The binder covered a surface of the putative mRNA interferase YoeB made up of an exposed helix, a hydrophobic patch where a loop meets a strand, and the aromatic C-terminal tail. It was an antibody Fv, with its heavy (HC) and light (LC) chains each numbered sequentially. All structures and binding effects here were predicted by models, and none is an experimental finding.

YoeB: MSQKTKLQNKKAATENAQVSFTTIGWEDFEHWRASDTKIHAEICRLIGECMRTPFEGLGKPEPLKGDLSGYWSRRITKEHRFVYYFSAGMLTVIACRYHY

Starting Fv: VH: DVQLQESGPSLVKPSQTLSLTCSVTGDSGPIFRLSWIRKFPGNRLEYMGYVTLLGRTRYNPSLKSRISITRDTSKNQYYLDLNSVTTEDTATYYCANDSLDYWGQGTLVTVSA VL: DIVLTQSPATLSVTPGNSVSLSCRASQSVKKALHWYQQKSHESPRLLIKYASQSLSGIPSRFSGSGSGTDFTLSINSVETEDFGMYFCQQDKSFPPTFGGGTKLEIK

In silico complex, binder last:
């Protein structure tokens, strides 16, 4: 295996940041992009924080219970919550509008 | 995908409570927010309110606490109660998902003596 | 509440011609403006979201434009199945509100 191929493989792995959205999560994200740039930016900041430290840091992360067990929540604003799932290096944005 | 269907009485007398059910079917995962919308004669649409997965609600102020939206998690059903109705509440009532891209077929409720 | 004013109230068109429908908001909704079609005895059908975003399954002759307070739904080369009511809807501020509608009818 050539040095060029090894470098390309390393770059691909490094660039393989894994953030996914459920249908609801994506619709919520699009809503904020279309309607409120400050809230959109805060959600982007929370996404970055989750990739760096999925269960600590910004927004007072807390595990959810009941019907939402397995998900986590961070605060966007008083009214809005960032609901997510993190496992195996992948962040899944479940919802990011309104409070559950 | 999700399928929504409204059901309930088609005729309600003034001063009574209008009660409707939205039944949700399909393997789309949980609905994080379910909304009720109504369409009056003359094509005016009014957003009524929503209930979230864990039961939080928000209502259009125009309905002045006459409205209650609830859910039954075991039946995957959502309920609209509108108290003290008048003939001005005659409308087609719809339930819809969070982004308002899936609507039920609607049910006409006539309020008449 | 944010008031959406649609014009014209009725638009008569010969199939094959193009039309534009207007929606004006009483205050900025940025791009949080959506367009619906509703035919007789049917539920509303989402055509365009976020002012200009196309949707799978919607004919490409439908397009939207605008931002802030002035929005346009364009139908290029109207077909007979396009006749019916068209509503704009804002979701910038609670409660969401709808325009009064434009009826598209055959000339």
């Amino acid at each position: 295996m050539s040095q060029k191929t090894k470098l390309q493989n390393k770059k691909a792995a490094t660039e393989n940041a894994q953030v996914s959205f459920t249908t609801i999560g994506w619709e919520d994200f699009e809503h904020w992009r279309a309607s409120d740039t400050k809230i959109h930016a805060e959600i982007c900041r929370l996404i970055g924080e989750c990739m760096r430290t999925p269960f600590e840091g910004l927004g007072k992360p807390e595990p959810l219970k009941g019907d939402l067990s397995g998900y986590w929540s961070r605060r966007i604003t008083k009214e809005h919550r960032f609901v997510y799932y993190f496992s195996a290096g992948m962040l899944t944005v479940i919802a990011c509008r309104y409070h559950y | 995908d999700v399928q929504l269907q409204e059901s309930g009485p088609s005729l309600v007398k003034p001063s009574q409570t209008l009660s409707l059910t939205c039944s949700v079917t399909g393997d789309s995962g949980p609905i994080f927010r379910l909304s009720w919308i109504r369409k009056f004669p003359g094509n005016r649409l009014e957003y009524m309110g929503y209930v979230t997965l864990l039961g939080r609600t928000r209502y259009n102020p125009s309905l002045k606490s006459r409205i209650s939206i609830t859910r039954d998690t075991s039946k995957n059903q959502y309920y609209l109660d509108l108290n003290s109705v008048t003939t001005e509440d005659t409308a087609t009532y719809y339930c819809a998902n969070d982004s308002l891209d899936y609507w039920g077929q609607g049910t006409l409720v006539t309020v008449s003596a | 509440d944010i008031v959406l004013t649609q014009s014209p109230a009725t638009l008569s068109v010969t199939p094959g011609n193009s039309v534009s429908l207007s929606c004006r908001a009483s205050q900025s909704v940025k791009k949080a403006l959506h367009w619906y079609q509703q035919k007789s005895h049917e539920s509303p059908r989402l055509l365009i979201k976020y002012a200009s975003q196309s949707l799978s399954g919607i004919p490409s002759r439908f397009s939207g434009s605008g931002s802030g307070t002035d929005f346009t739904l364009s139908i290029n080369s109207v077909e007979t199945e396009d006749f019916g009511m068209y509503f704009c809807q804002q979701d910038k501020s609670f409660p969401p509100t709808f325009g009064g509608g434009t009826k598209l009818e055959i000339k």

The first mutant was HC R33->I / LC Y50->H. HC R33 had hydrogen-bonded to YoeB Y98, near the like-charged R97, while LC Y50 lay along the target helix at E27, E30, H31 and A34. The edits yielded a looser predicted binder. The pose shifted, with the isoleucine against YoeB T23 and I24 and the histidine making no stable contact. Losing holds on both tail and helix probably let the Fv slide.

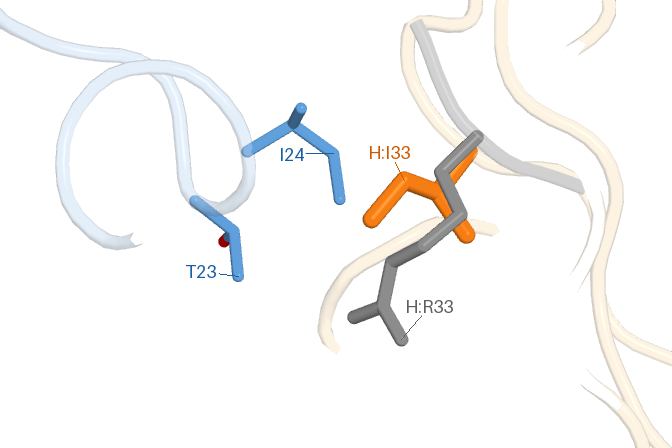
HC R33->I near YoeB T23 and I24, with the old binder overlaid on the new pose (old side chain gray, new orange, target blue). The close-ups each come from a single predicted structure, whose polar contacts are dashed; a bond that most other predictions lack is treated as absent in the text.

HC L54->K / HC R56->L / LC K31->I replaced a leucine bridging YoeB L68 and Y100, an arginine against H99, and a lysine whose backbone bonded to that of A34. Of the incumbent and this mutant, the better predicted binder was the incumbent, by far. The lysine at HC 54 kept only Y100, HC L56 still met H99, and LC I31 touched A34 without the backbone bond. A charge probably suited the hydrophobic L68 poorly, though the lost bond may also have mattered.

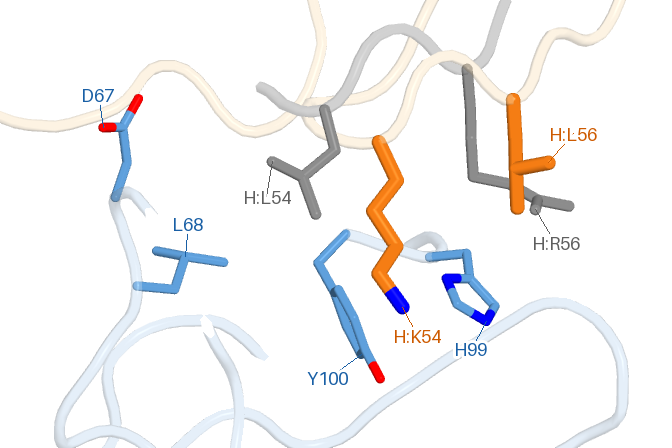
HC R56->L / HC L54->K with YoeB D67, L68, H99 and Y100.

HC P30->I / HC F32->N / HC R33->K altered CDR-H1, where the proline grazed YoeB I24, the phenylalanine nestled among I24, L68, I94 and A95, and the arginine held Y98. The edits weakened predicted binding. The lysine reproduced the arginine's contacts and the isoleucine found none, while the asparagine retained only I24. Leaving the hydrophobic patch uncovered was the likeliest cost.

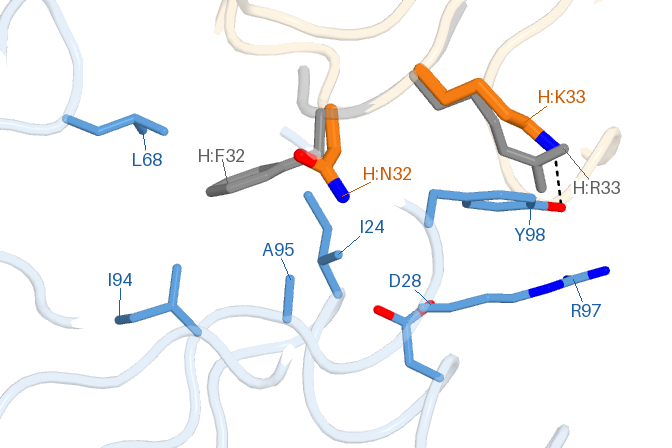
HC F32->N / HC R33->K with YoeB I24, D28, L68, I94, A95, R97 and Y98.

HC P30->D / HC L54->D / LC K31->N revisited the residues beside YoeB I24, between L68 and Y100, and at A34, respectively. This yielded a much looser binder in the model. No reliable pose emerged, so contacts could not explain it. An aspartate at HC 54 would plausibly be unwelcome beside YoeB L68 and the acidic D67.

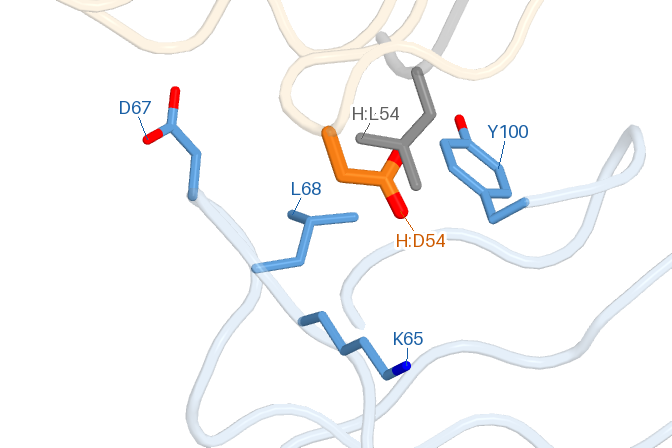
HC L54->D with YoeB K65, D67, L68 and Y100.

HC R58->F / HC S99->R changed residues that only brushed YoeB E79 and E27, respectively. Between incumbent and mutant, the prediction favored the incumbent. The phenylalanine made no lasting contact, and the arginine rested against E27 without forming a salt bridge. These contacts gave no clear reason for the decline.

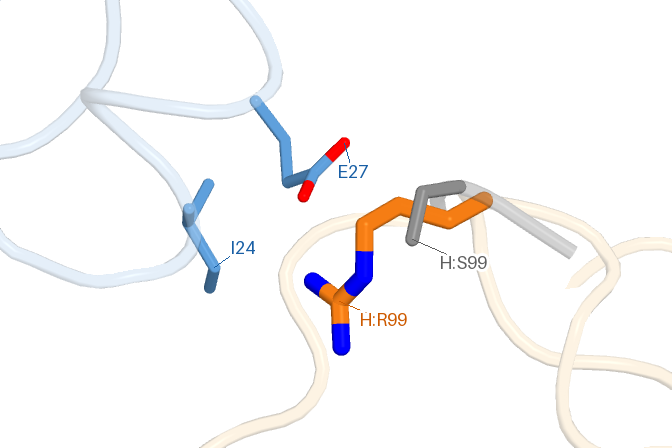
HC S99->R with YoeB I24 and E27.

In HC R58->F / HC D98->S / LC K30->N, the old arginine skimmed YoeB E79, the aspartate skimmed I24 and Y98, and the lysine leaned on S35. The edits improved predicted binding, and all three were carried forward. Neither new HC residue held the target, but LC N30 hydrogen-bonded to the backbone of S35, a job suited to a short amide. CDR-H1 also resettled: HC F32 left I24, L68 and I94, while HC P30 reached Y71 and I94 and HC I31 reached L68. Either the new bond or this rearrangement could have supplied the gain.

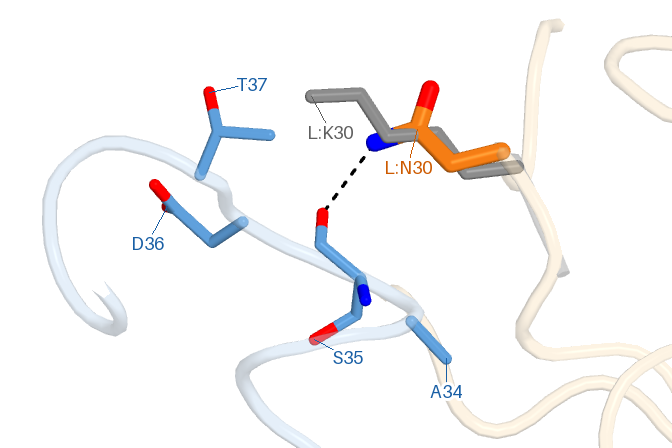
LC K30->N with YoeB A34, S35, D36 and T37.

HC Y50->S / LC Y50->T / LC D91->T removed the tyrosine against YoeB Y98, the tyrosine spanning E30, H31 and A34, and the aspartate paired with R97. The result was a far looser predicted binder. The serine lost touch with the target, LC T50 reached only A34, and LC T91 merely grazed H31 and R97. Small neutral side chains apparently could not stand in for the rings and the salt bridge together.

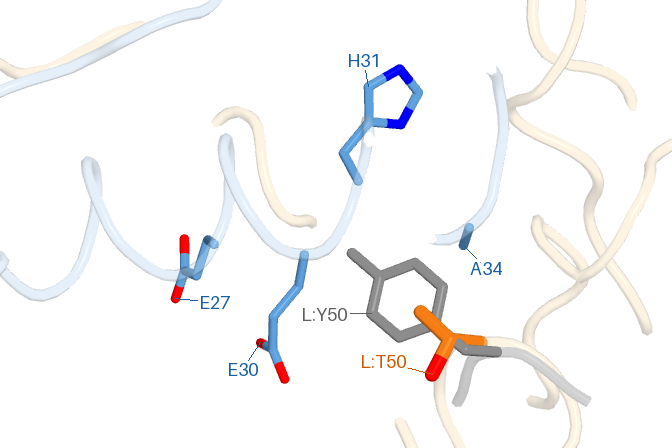
LC Y50->T with YoeB E27, E30, H31 and A34.

HC P30->S / HC R33->Y / HC D101->R came next. In the incumbent, the proline touched YoeB Y71 and I94, the arginine lay on Y98 and now formed a salt bridge with D28, and the aspartate sat near the like-charged E27. Neither incumbent nor mutant was clearly the better predicted binder, so the incumbent stayed. The serine hydrogen-bonded to Y71, the tyrosine lay against Y98 and Y100, and HC R101 scarcely reached E27. Added aromatic contact may have offset the lost salt bridge.

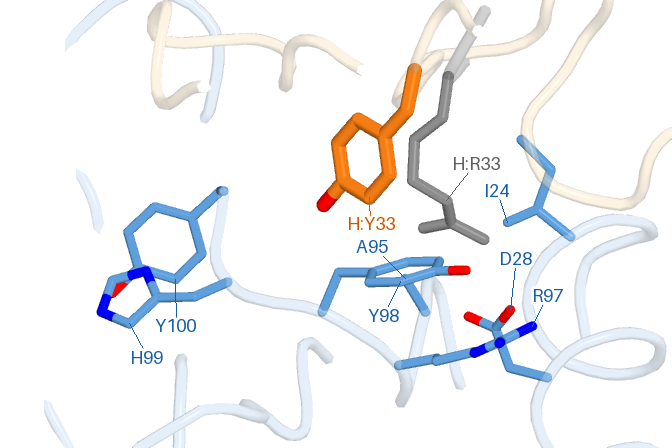
HC R33->Y with YoeB I24, D28, A95 and R97 to Y100.

HC R33->S / HC T52->S shortened the arginine engaging YoeB D28 and Y98 and the threonine bonded to the backbone of Y100. The pair sharply weakened predicted binding. The model found no dependable pose. Serine preserves threonine's hydroxyl but has none of arginine's reach, making HC 33 the stronger suspect.

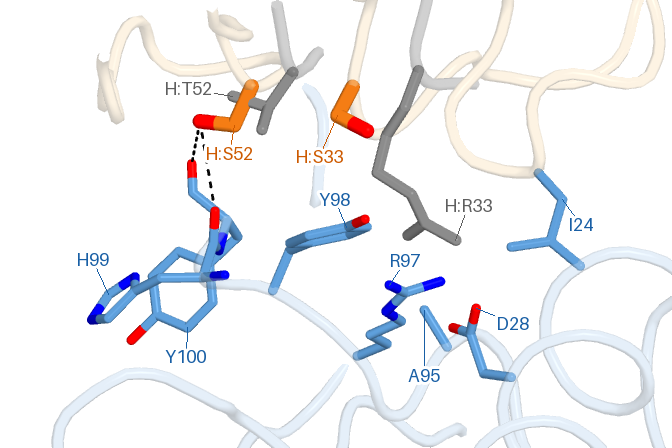
HC R33->S / HC T52->S with YoeB I24, D28, A95 and R97 to Y100.

HC P30->R / HC R33->Q replaced the proline on YoeB Y71 and I94 and, again, the partner of D28 and Y98. These edits yielded a much looser computed binder. The glutamine kept Y98 but not the salt bridge, the new arginine only brushed Y71, and HC I31 came away from L68 and A95. The mutant seemed to lose both charge pairing and hydrophobic cover, with nothing like a ring to compensate.

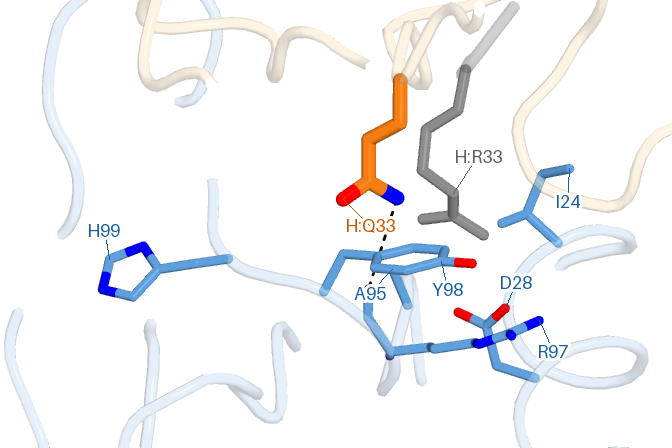
HC R33->Q with YoeB I24, D28, A95, R97, Y98 and H99.

HC R56->E / HC D101->R / LC Q53->E changed an arginine lying on YoeB H99 and Y100, the aspartate near E27, and a glutamine hydrogen-bonded to E30. The prediction preferred neither design, and the incumbent was retained. HC E56 kept only a faint touch on H99, and HC R101 had no stable partner. LC E53 formed a salt bridge with YoeB R33 but sat close to the acidic E30, so gains and losses may have cancelled.

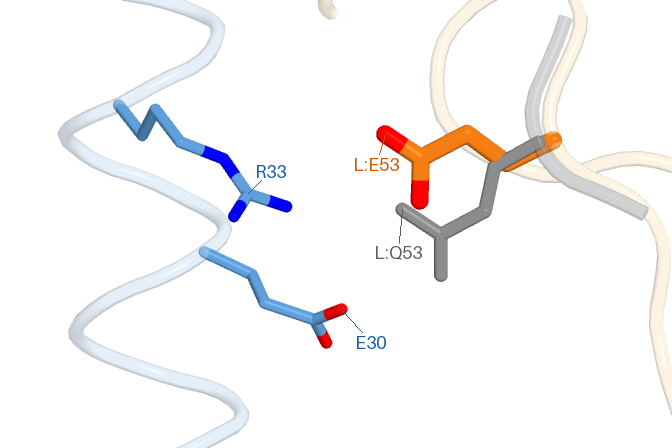
LC Q53->E with YoeB E30 and R33.

HC P30->A / HC R33->G / LC N30->P edited the residues contacting YoeB Y71 and I94, D28 and Y98, and S35, respectively. Predicted binding weakened greatly. No trustworthy pose remained to inspect. Glycine offers no side chain to D28 or Y98, and proline cannot donate a hydrogen bond to S35, so either might have contributed.

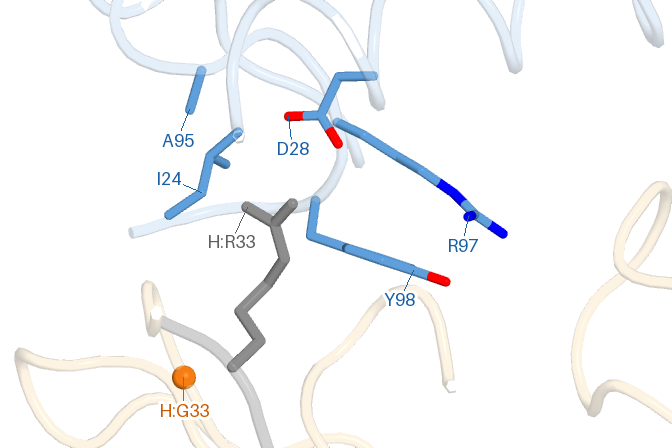
HC R33->G with YoeB I24, D28, A95, R97 and Y98.

HC I31->F / LC A32->T enlarged an isoleucine set among YoeB L68, V83, I94 and A95 and an alanine touching S35. This yielded a tighter predicted binder, which became the incumbent. The phenylalanine spread across T22, I24, L68, Y71 and I94, taking over the Y71 and I94 contacts from HC P30, while the threonine stayed on S35. The ring probably covered the hydrophobic patch more fully, although it was not tested alone.

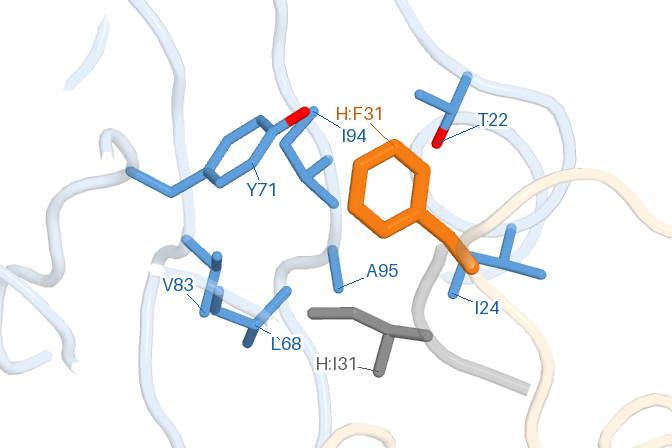
HC I31->F with YoeB T22, I24, L68, Y71, V83, I94 and A95.

HC F31->A / LC T32->Y / LC D91->H replaced that ring, the threonine on YoeB S35, and the aspartate paired with R97. Of the two designs, the incumbent was by far the better predicted binder. The tyrosine still met S35, but the alanine only grazed I24 and the histidine only grazed R97. CDR-H2 also lost contacts with Y98, L68 and H99. Giving up both the hydrophobic anchor and the salt bridge likely unseated the Fv.

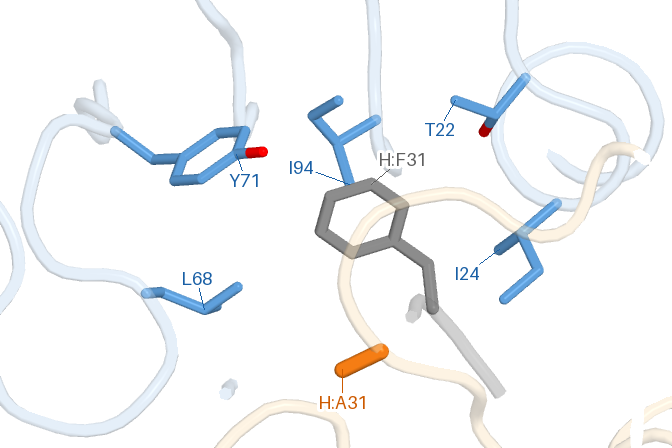
HC F31->A with YoeB T22, I24, L68, Y71 and I94.

In HC G29->L / HC F58->K / HC D101->K, the glycine and phenylalanine had no regular target contact, and the aspartate was still near YoeB E27. The edits improved predicted binding and were all kept. None of the new side chains contacted the target steadily, so the gain was largely unexplained. Relief of repulsion from E27 may have helped, but both mutants carrying HC D101->R had also removed that charge and only drawn level.

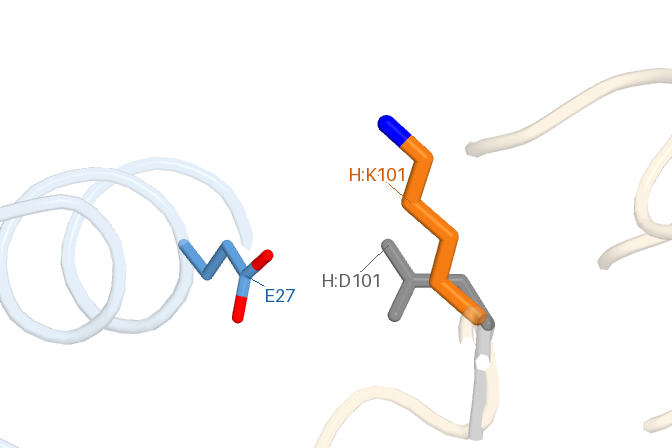
HC D101->K with YoeB E27.

HC S99->F / LC Y50->H changed a serine by now hydrogen-bonded to YoeB E27 and the tyrosine covering E30, H31 and A34. The mutant was predicted to bind about as well as the incumbent, which stayed. The phenylalanine rested on E27, and the histidine kept the helix contacts but not the bond to the H31 backbone. LC K49 gained a salt bridge with E27 and LC Q53 a hydrogen bond to E30, perhaps compensating. Histidine thus seemed tolerable here, suggesting that the first mutant suffered more from HC R33->I, though the backgrounds differed.

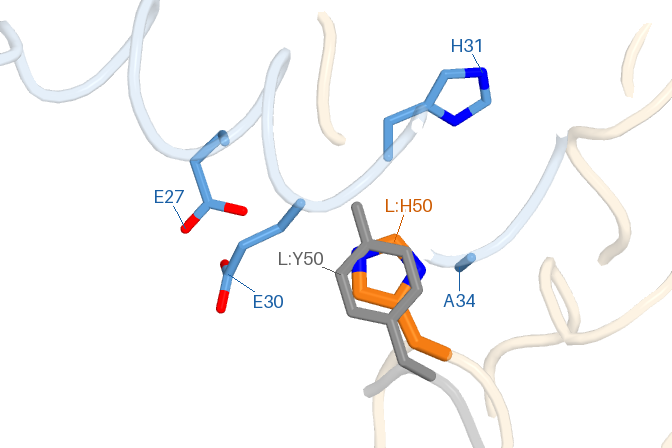
LC Y50->H with YoeB E27, E30, H31 and A34.

The best design overall carried HC G29->L / I31->F / R58->K / D98->S / D101->K and LC K30->N / A32->T. It was predicted to bind far better than the starting Fv, with a confidently modelled interface.

Final Fv: VH: DVQLQESGPSLVKPSQTLSLTCSVTGDSLPFFRLSWIRKFPGNRLEYMGYVTLLGRTKYNPSLKSRISITRDTSKNQYYLDLNSVTTEDTATYYCANSSLKYWGQGTLVTVSA VL: DIVLTQSPATLSVTPGNSVSLSCRASQSVNKTLHWYQQKSHESPRLLIKYASQSLSGIPSRFSGSGSGTDFTLSINSVETEDFGMYFCQQDKSFPPTFGGGTKLEIK

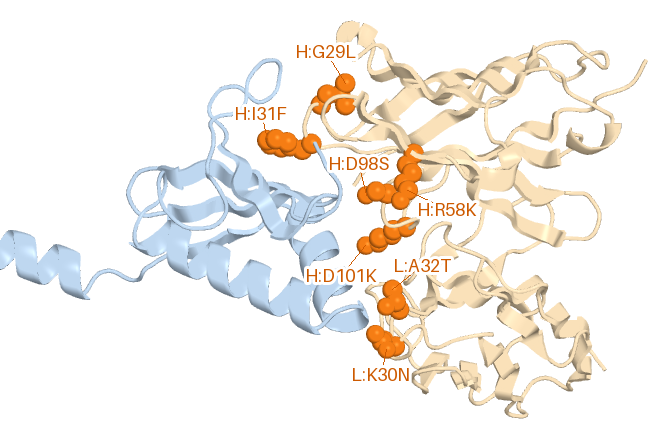
The final complex, with YoeB pale blue, the Fv pale orange and side chains differing from the start as orange spheres.

The predictions favored a large hydrophobic side chain over YoeB L68, Y71 and I94, supplied by HC F31, with HC L53 and L54 also covering L68. At the tail, they favored HC Y50 against Y98, HC T52 bonding to the backbone, and LC D91 pairing with R97. HC 33 fared best as an arginine reaching D28 and Y98, with tyrosine a possible alternative. Along the helix, they favored a ring at LC 50 over E30, H31 and A34, LC K49 opposite E30, and backbone hydrogen bonds from LC N30 to S35 and LC K31 to A34.

They disfavored small or aliphatic residues, or glutamine, at HC 33, as well as charges at HC 54, shrinking the aromatic anchors, and replacing LC D91 or LC K31. Every edit was made alongside others, so these preferences remained inferences about individual positions.